# Reading a nanobody interface against a Lentzea dehydratase

The starting design is a nanobody (VHH) that sits with all three CDR loops against a 3-hydroxyacyl-[acyl-carrier-protein] dehydratase from Lentzea, possibly a single domain of the enzyme. The structures are computed, and every effect on binding is a prediction drawn from them, not a measurement.

Target sequence: MTGPVRVRPRLTRPPSEVDGVWTAEAEFEISPLEPVFAGHYPDLPIFPGVCLVECVHLAVRQVVPDSPATLGVVDSIRFHAPVFPHDVITVSLRWDGRGCAAQVDTVRGTAAVVRLGIGERSTA

Starting nanobody: QVQLQESGGGLVQSGGSLRLSCAASRNIDSINYMGWYRQAPGNQRELVASITSGGSIYYVDSVKGRFTISRDIAENTVYLQMNSLNPEDTAVYYCKGSRLGYSGAYDYWGKGTQVTVSS

Predicted starting complex, target first:
Amino acid sequence: MTGPVRVRPRLTRPPSEVDGVWTAEAEFEISPLEPVFAGHYPDLPIFPGVCLVECVHLAVRQVVPDSPATLGVVDSIRFHAPVFPHDVITVSLRWDGRGCAAQVDTVRGTAAVVRLGIGERSTA
Amino acid sequence: QVQLQESGGGLVQSGGSLRLSCAASRNIDSINYMGWYRQAPGNQRELVASITSGGSIYYVDSVKGRFTISRDIAENTVYLQMNSLNPEDTAVYYCKGSRLGYSGAYDYWGKGTQVTVSS
């Protein structure tokens, strides 16, 4: 069950551009108090993949200056490792006029890789 | 393509120190995650220390307070300073980097450097 994430990005590398390719980086501190953890306290709860994708969207909205709403389509997601309460995730972004790639890292390595494409985000 | 080259391994007596280096073939400021892993005979490879591009640092409990990971952007090198070594630290040490490219993330491993701690 996914709910809205409460965590907000802290920009750690502002947008910069080399040869038409932009990069930026933001961090999120995953609080054990996030709503997704409520009412379910196993010894090792996992921050759901859909919440990681929401973090990517939040980071994109903060740093993509030209068309934040147009990078709303999730073209692909790969999950490599779990994210836990108290983790700091680093969301690295690389984008141009065709889309955005995102890498989500914890100190244990890459947790997810997300590709965002052009289009409006679907709302539920 | 990123190439990683480890150096600084060797034989050292218990209580001694070594500094491992991992030189990267491109600017490490563009590598999103760097980690030191080790593998002793008969064991799985384990994460020892890591640093993200945002500066978050991790140490496994068994090395905390004895090992220090650092990076030197001008030298394109990540270091692992290993102090107060004991025989349980004996392993092959590997450097790993992960970089976000156009089509996704790419992982890179060095070929490893042997650390042997004698009693």

Residues are numbered sequentially along each chain, without an antibody numbering scheme.

The site consists mostly of β-strands, plus a loop carrying the target's V107 and R108. In CDR1, D29 forms a salt bridge with target R13, N32 hydrogen-bonds to target S92, and Y33 lies along the loop. In CDR2, S50 and Y58 meet target V107, and S53 hydrogen-bonds to target E25. In CDR3, S98, L100 and A105 gather around target Q103, while Y102 reaches target R98 and R115. The framework's R71 sits near the like charge of target R13.

Each candidate is compared with the working design, meaning the best so far, which is initially this starting sequence.

## 1. L100F

With L100F in CDR3, predicted binding goes down. The leucine rests across the target's S92, L93, R94, A101, A102 and Q103, and its backbone hydrogen-bonds to Q103. With phenylalanine, the binder cannot be placed reliably. Both residues are hydrophobic, so shape is the likely issue: a rigid ring may not settle where a branched chain does. L100 stays.

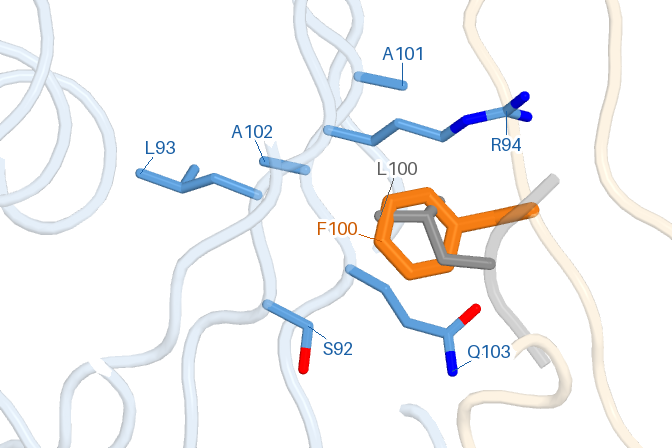
Binder mutation L100F with target S92, L93, R94, A101, A102 and Q103, showing the old side chain in gray, the new one in orange and the target's residues in blue. Throughout, dashed lines are the polar contacts of just the one model drawn; the text follows the consensus of the predictions, so the two can differ.

## 2. S56A

S56A on the binder lowers predicted binding relative to the working design. This CDR2 serine only grazes the target's E27, V88 and V107, yet removing its hydroxyl leaves the modelled placement uncertain. Such faint contacts do not explain the loss, though a polar group may be preferable beside a glutamate. The mutation is dropped.

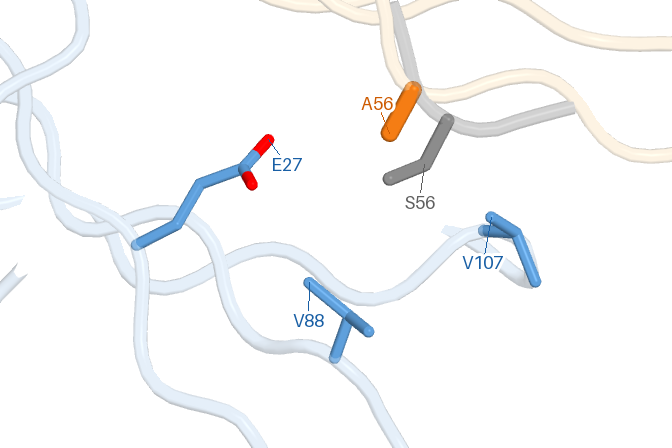
Binder mutation S56A near target E27, V88 and V107.

## 3. S50Q

The prediction marks S50Q as probably a worse binder. The serine, in CDR2, hydrogen-bonds to the backbone of target V107, and the glutamine candidate has no dependable binding arrangement. Glutamine can also donate a hydrogen bond, but its longer chain probably overshoots a partner within serine's reach. S50 is retained.

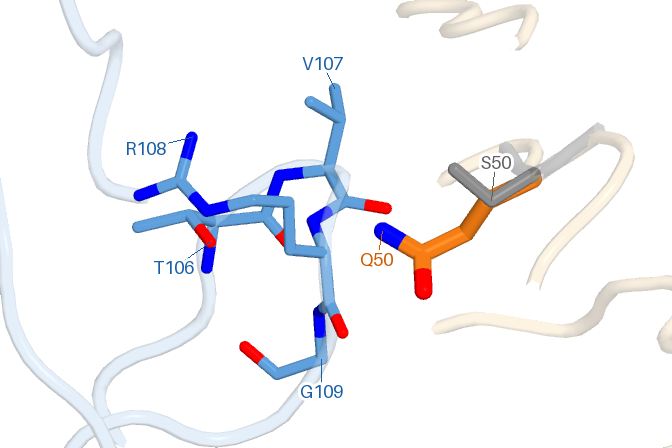
S50Q laid onto the earlier design's pose, with target T106, V107, R108 and G109.

## 4. S98L

Carrying S98L, the binder is predicted to interact more weakly than the working design. The CDR3 serine hydrogen-bonds to the target's Q103 and T110. Leucine's side chain can make neither bond and adds nonpolar bulk between polar partners, which plausibly explains why no clear docking emerges. The serine stays.

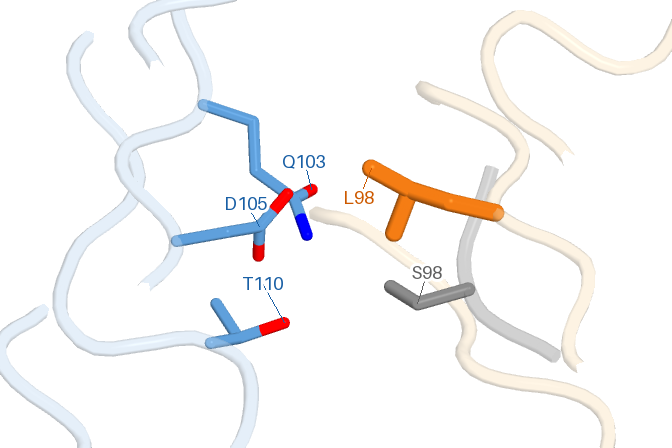
Binder mutation S98L beside target Q103, D105 and T110.

## 5. Y33T

Once Y33T is introduced, the nanobody is expected to be a weaker binder. The CDR1 tyrosine covers the target's V107, R108 and G109 and hydrogen-bonds to the V107 backbone. With threonine, the complex is poorly defined. Threonine keeps a hydroxyl, but presumably lacks the reach and flat surface to replace the ring. It is not adopted.

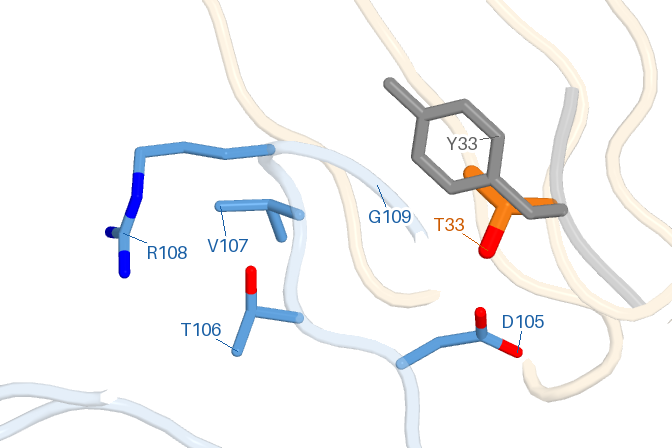
Y33T laid onto the earlier design's pose, with target D105, T106, V107, R108 and G109.

## 6. Y33A

With Y33A, predicted binding falls. Alanine gives up both the ring that lies along target V107 to G109 and the hydroxyl, and the binder again finds no trustworthy position. Together, the two substitutions suggest that this loop needs a large side chain against it, although they do not separate the ring's contribution from the hydrogen bond's. Y33 remains.

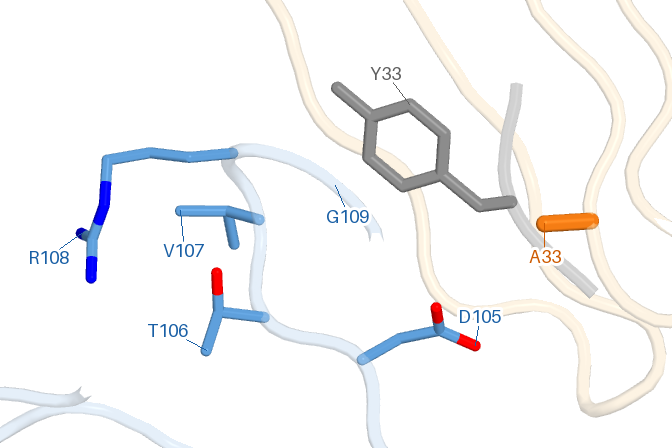
Binder mutation Y33A next to target D105, T106, V107, R108 and G109.

## 7. S56R

S56R raises predicted binding over the working design. Where serine made only glancing contact, arginine forms a salt bridge with target E27 and lies against target V88. It also approaches the positive charge of target R10, a cost the new contacts seem to outweigh. Elsewhere, binder Y102 gains contact and a hydrogen bond with target R115, while binder Y33 loses its packing against V107. S56R joins the working design.

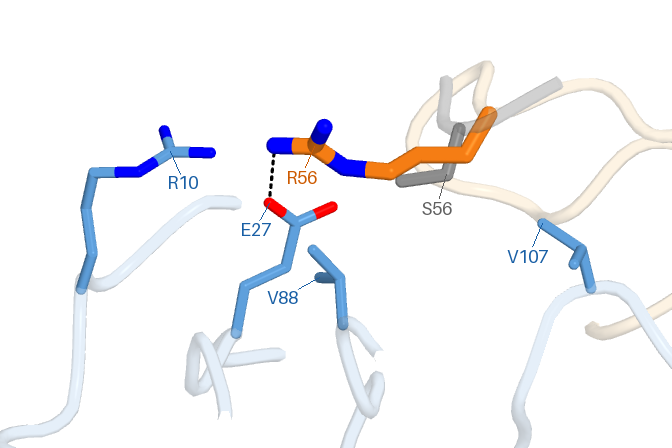
Binder mutation S56R among target R10, E27, V88 and V107.

## 8. R56M

R56M is predicted to give a far worse binder. Methionine is long and flexible enough that it might still touch target V88, and it removes the repulsion with R10, but it cannot form the salt bridge to E27. No convincing complex results. Since alanine also fared poorly here, the likely lesson is that this position favors polarity, and positive charge especially, over length alone. R56 stays.

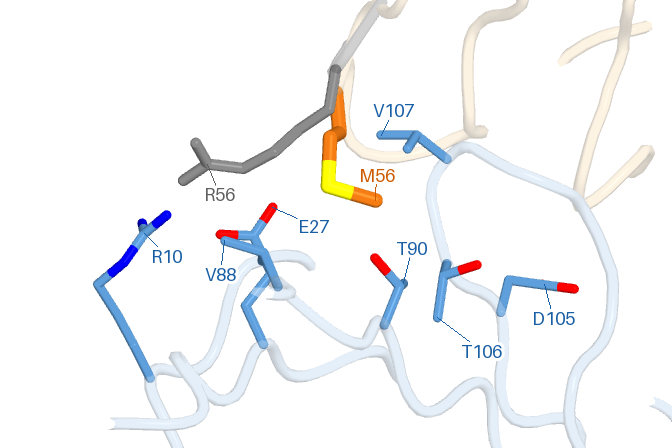
Binder mutation R56M with target R10, E27, V88, T90, D105, T106 and V107.

## 9. A105R

Carrying A105R, the binder forms a much weaker predicted interaction than the working design. The CDR3 alanine rests against target Q103; with arginine, the binder's location becomes uncertain. That modest contact says little about why, but a long, charged chain may be hard to accommodate by the uncharged Q103, T110 and V113 of the target. The candidate is set aside.

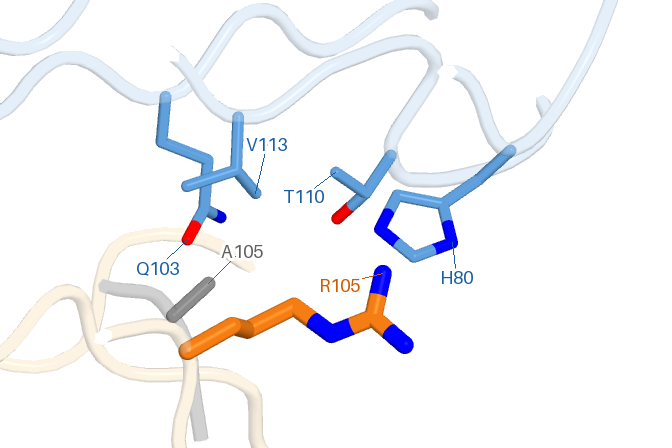
Binder mutation A105R near target H80, Q103, T110 and V113.

## 10. G54S

Once G54S is introduced, the nanobody becomes a tighter binder in the prediction. The CDR2 glycine merely brushes target E25 and E27. Serine contacts the target's T12 and E27 and hydrogen-bonds to E27 and T90, so a small hydroxyl side chain appears to fill an unused polar space. Binder Y33 also settles back against V107, while Y102 loses its hydrogen bond to target R115. G54S is carried forward alongside S56R.

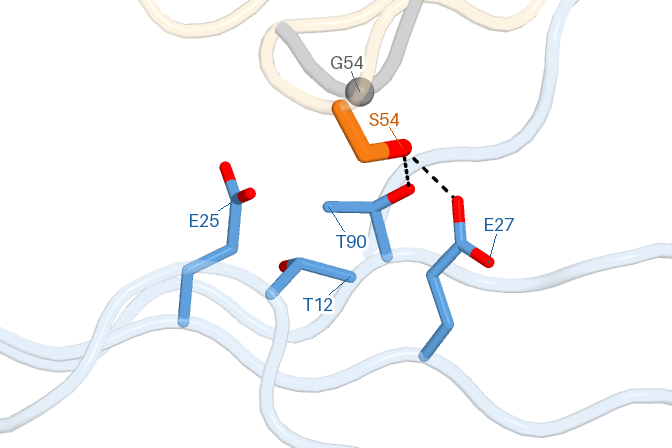
Binder mutation G54S with target T12, E25, E27 and T90.

## 11. N32Y

With N32Y, predicted binding drops sharply. The CDR1 asparagine hydrogen-bonds to target S92 and touches Q103, whereas tyrosine only leans on S92. The losses extend into CDR3: binder S98 loses its hydrogen bond to T110, L100 its backbone bond to Q103, and A105 its contact with Q103. The bulky ring probably disturbs how both loops sit around that target glutamine. N32 is kept.

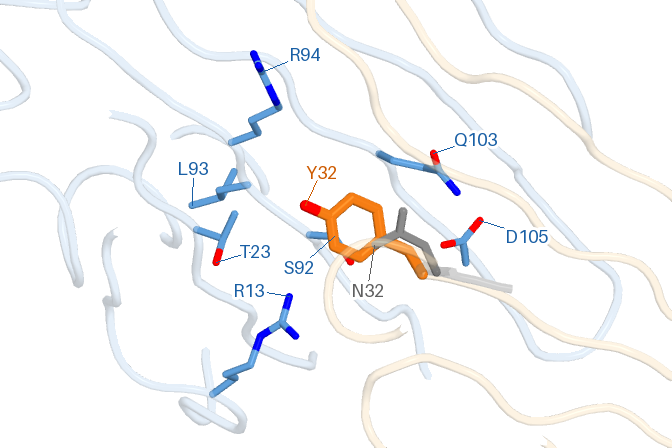
Binder mutation N32Y with target R13, T23, S92, L93, R94, Q103 and D105.

## 12. R99G

R99G on the binder improves predicted binding over the working design. Arginine and glycine alike only skim target Q103, so direct contact does not explain the gain. Elsewhere, binder N32 switches its hydrogen bond from S92 to Q103, S98 loses its bond to Q103, and framework R71 is no longer close to target R13. Glycine may let CDR3 bend more comfortably, and the eased repulsion may help. R99G enters the working design.

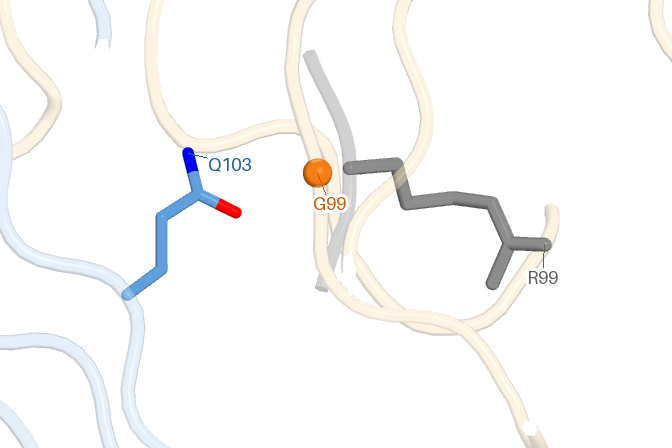
Binder mutation R99G beside target Q103.

## 13. G99L

G99L is, by prediction, probably a worse binder. Leucine engages target Q103 no more than glycine does. Binder N32 swaps its hydrogen bond back from Q103 to S92, D29 gains a backbone bond to target R13, and A105 gains contact with Q103, so added contacts need not mean a better design. That glycine outdoes both arginine and leucine suggests that backbone freedom or lack of bulk matters here. G99 stays.

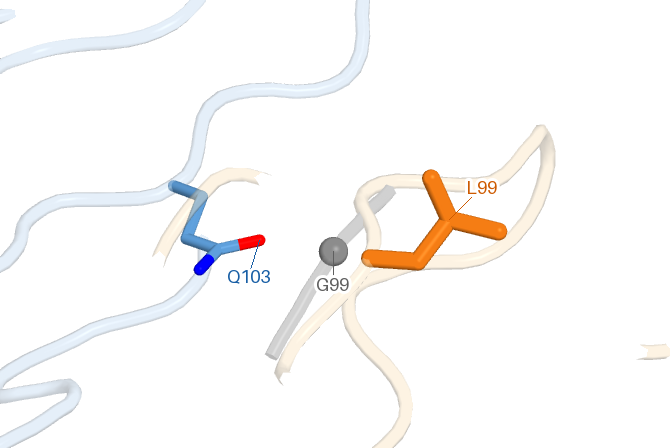
Binder mutation G99L beside target Q103.

## 14. N32V

Carrying N32V, the binder is expected to hold the target far more weakly than the working design does. Valine still touches target S92, but loses asparagine's contact and hydrogen bond with Q103. Binder L100 also loses its backbone bond to Q103, as it did with N32Y. Valine is close to asparagine in size, so the two results point to a need for a compact polar group. The mutation is not kept.

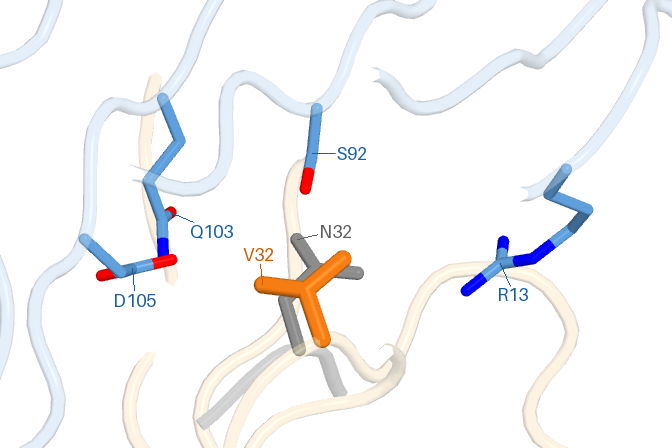
Binder mutation N32V with target R13, S92, Q103 and D105.

## 15. S50R

Once S50R is introduced, the nanobody becomes a much weaker predicted binder. Serine's hydrogen bond to the backbone of target V107 gives way to an unresolved binding arrangement. As with glutamine, excess length is the likely problem, perhaps compounded by positive charge near target R108. S50 remains.

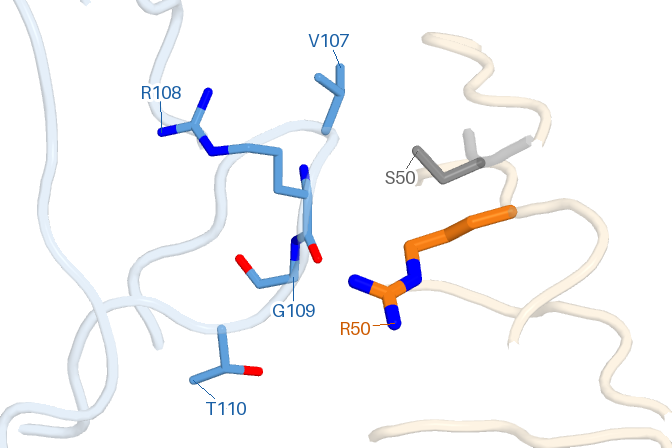
Binder mutation S50R by target V107, R108, G109 and T110.

## 16. A105Y

With A105Y, predicted binding goes up. In the current working design, the alanine touches only target V113. Tyrosine spreads over Q103, T110 and V113 and hydrogen-bonds to T110. Binder S98 regains its bonds to Q103 and T110, and S53 gains one to target S92, although L100 loses its backbone bond to Q103. This patch apparently accepts bulk as a neutral ring, unlike the arginine tried in an earlier working design. A105Y is carried forward.

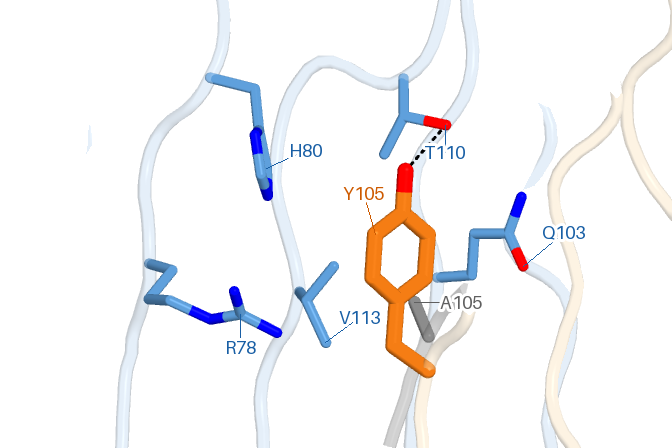
Binder mutation A105Y with target R78, H80, Q103, T110 and V113.

## 17. G104S

G104S leaves predicted binding about level with the working design. This CDR3 glycine has no consistent target contact, and serine only brushes target R115. Binder S98 loses its side-chain hydrogen bonds to Q103 and T110, while the backbones of S98 and L100 bond to Q103 and that of binder S103 bonds to R115. These exchanges seem to cancel, and G104 stays.

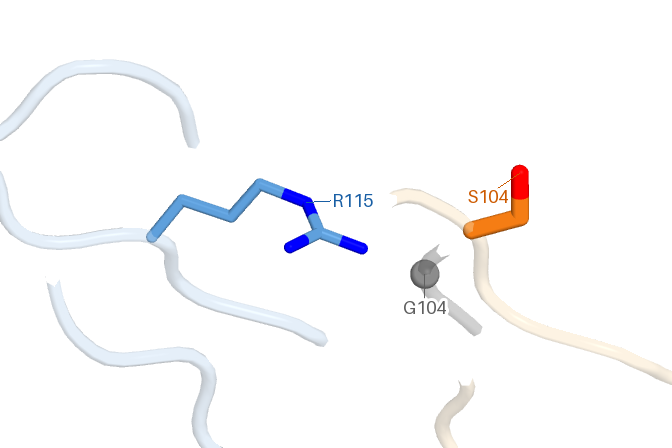
Binder mutation G104S near target R115.

## The overall best design

The best design is candidate 16, which carries G54S, S56R, R99G and A105Y. It is predicted to bind far better than the start, and its interface is modelled with confidence.

Final nanobody: QVQLQESGGGLVQSGGSLRLSCAASRNIDSINYMGWYRQAPGNQRELVASITSSGRIYYVDSVKGRFTISRDIAENTVYLQMNSLNPEDTAVYYCKGSGLGYSGYYDYWGKGTQVTVSS

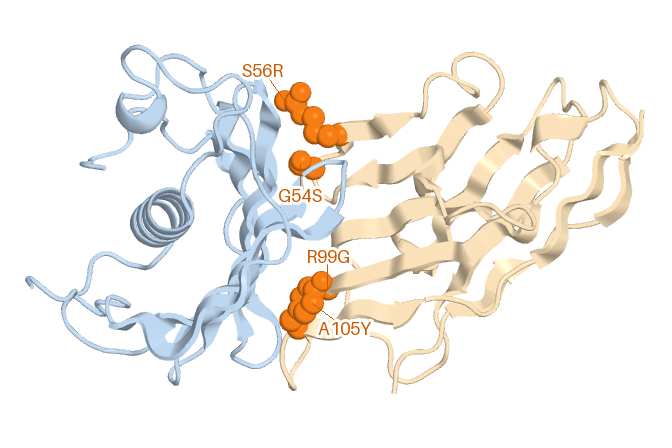
The whole final complex, with the target in pale blue, the binder in pale orange and the side chains that differ from the start as orange spheres.

## What this target wants from a binder

At the target's V107 loop, the predictions favor a large aromatic side chain at binder position 33 and a short hydrogen-bond donor at 50, met by tyrosine and serine. Binder T52 and Y58 also touch V107, but were not varied. Around target E27, the predictions favor a small hydroxyl side chain at binder position 54 and a long, positive one at 56.

Around target Q103, they favor compact polar residues in binder N32 and S98, a branched aliphatic one in L100, and a neutral ring with a hydroxyl in Y105. Position 99 does best as glycine, probably for the sake of loop shape, while 104 tolerates glycine or serine.

The changes to avoid, on these predictions, are shrinking Y33, lengthening S50, putting hydrophobic residues at 32, 56 or 98, adding bulk at 99, and placing phenylalanine at 100 or arginine at 105. The predicted gains come from positions that initially make little contact, while the side chains that already grip the target are best left in place.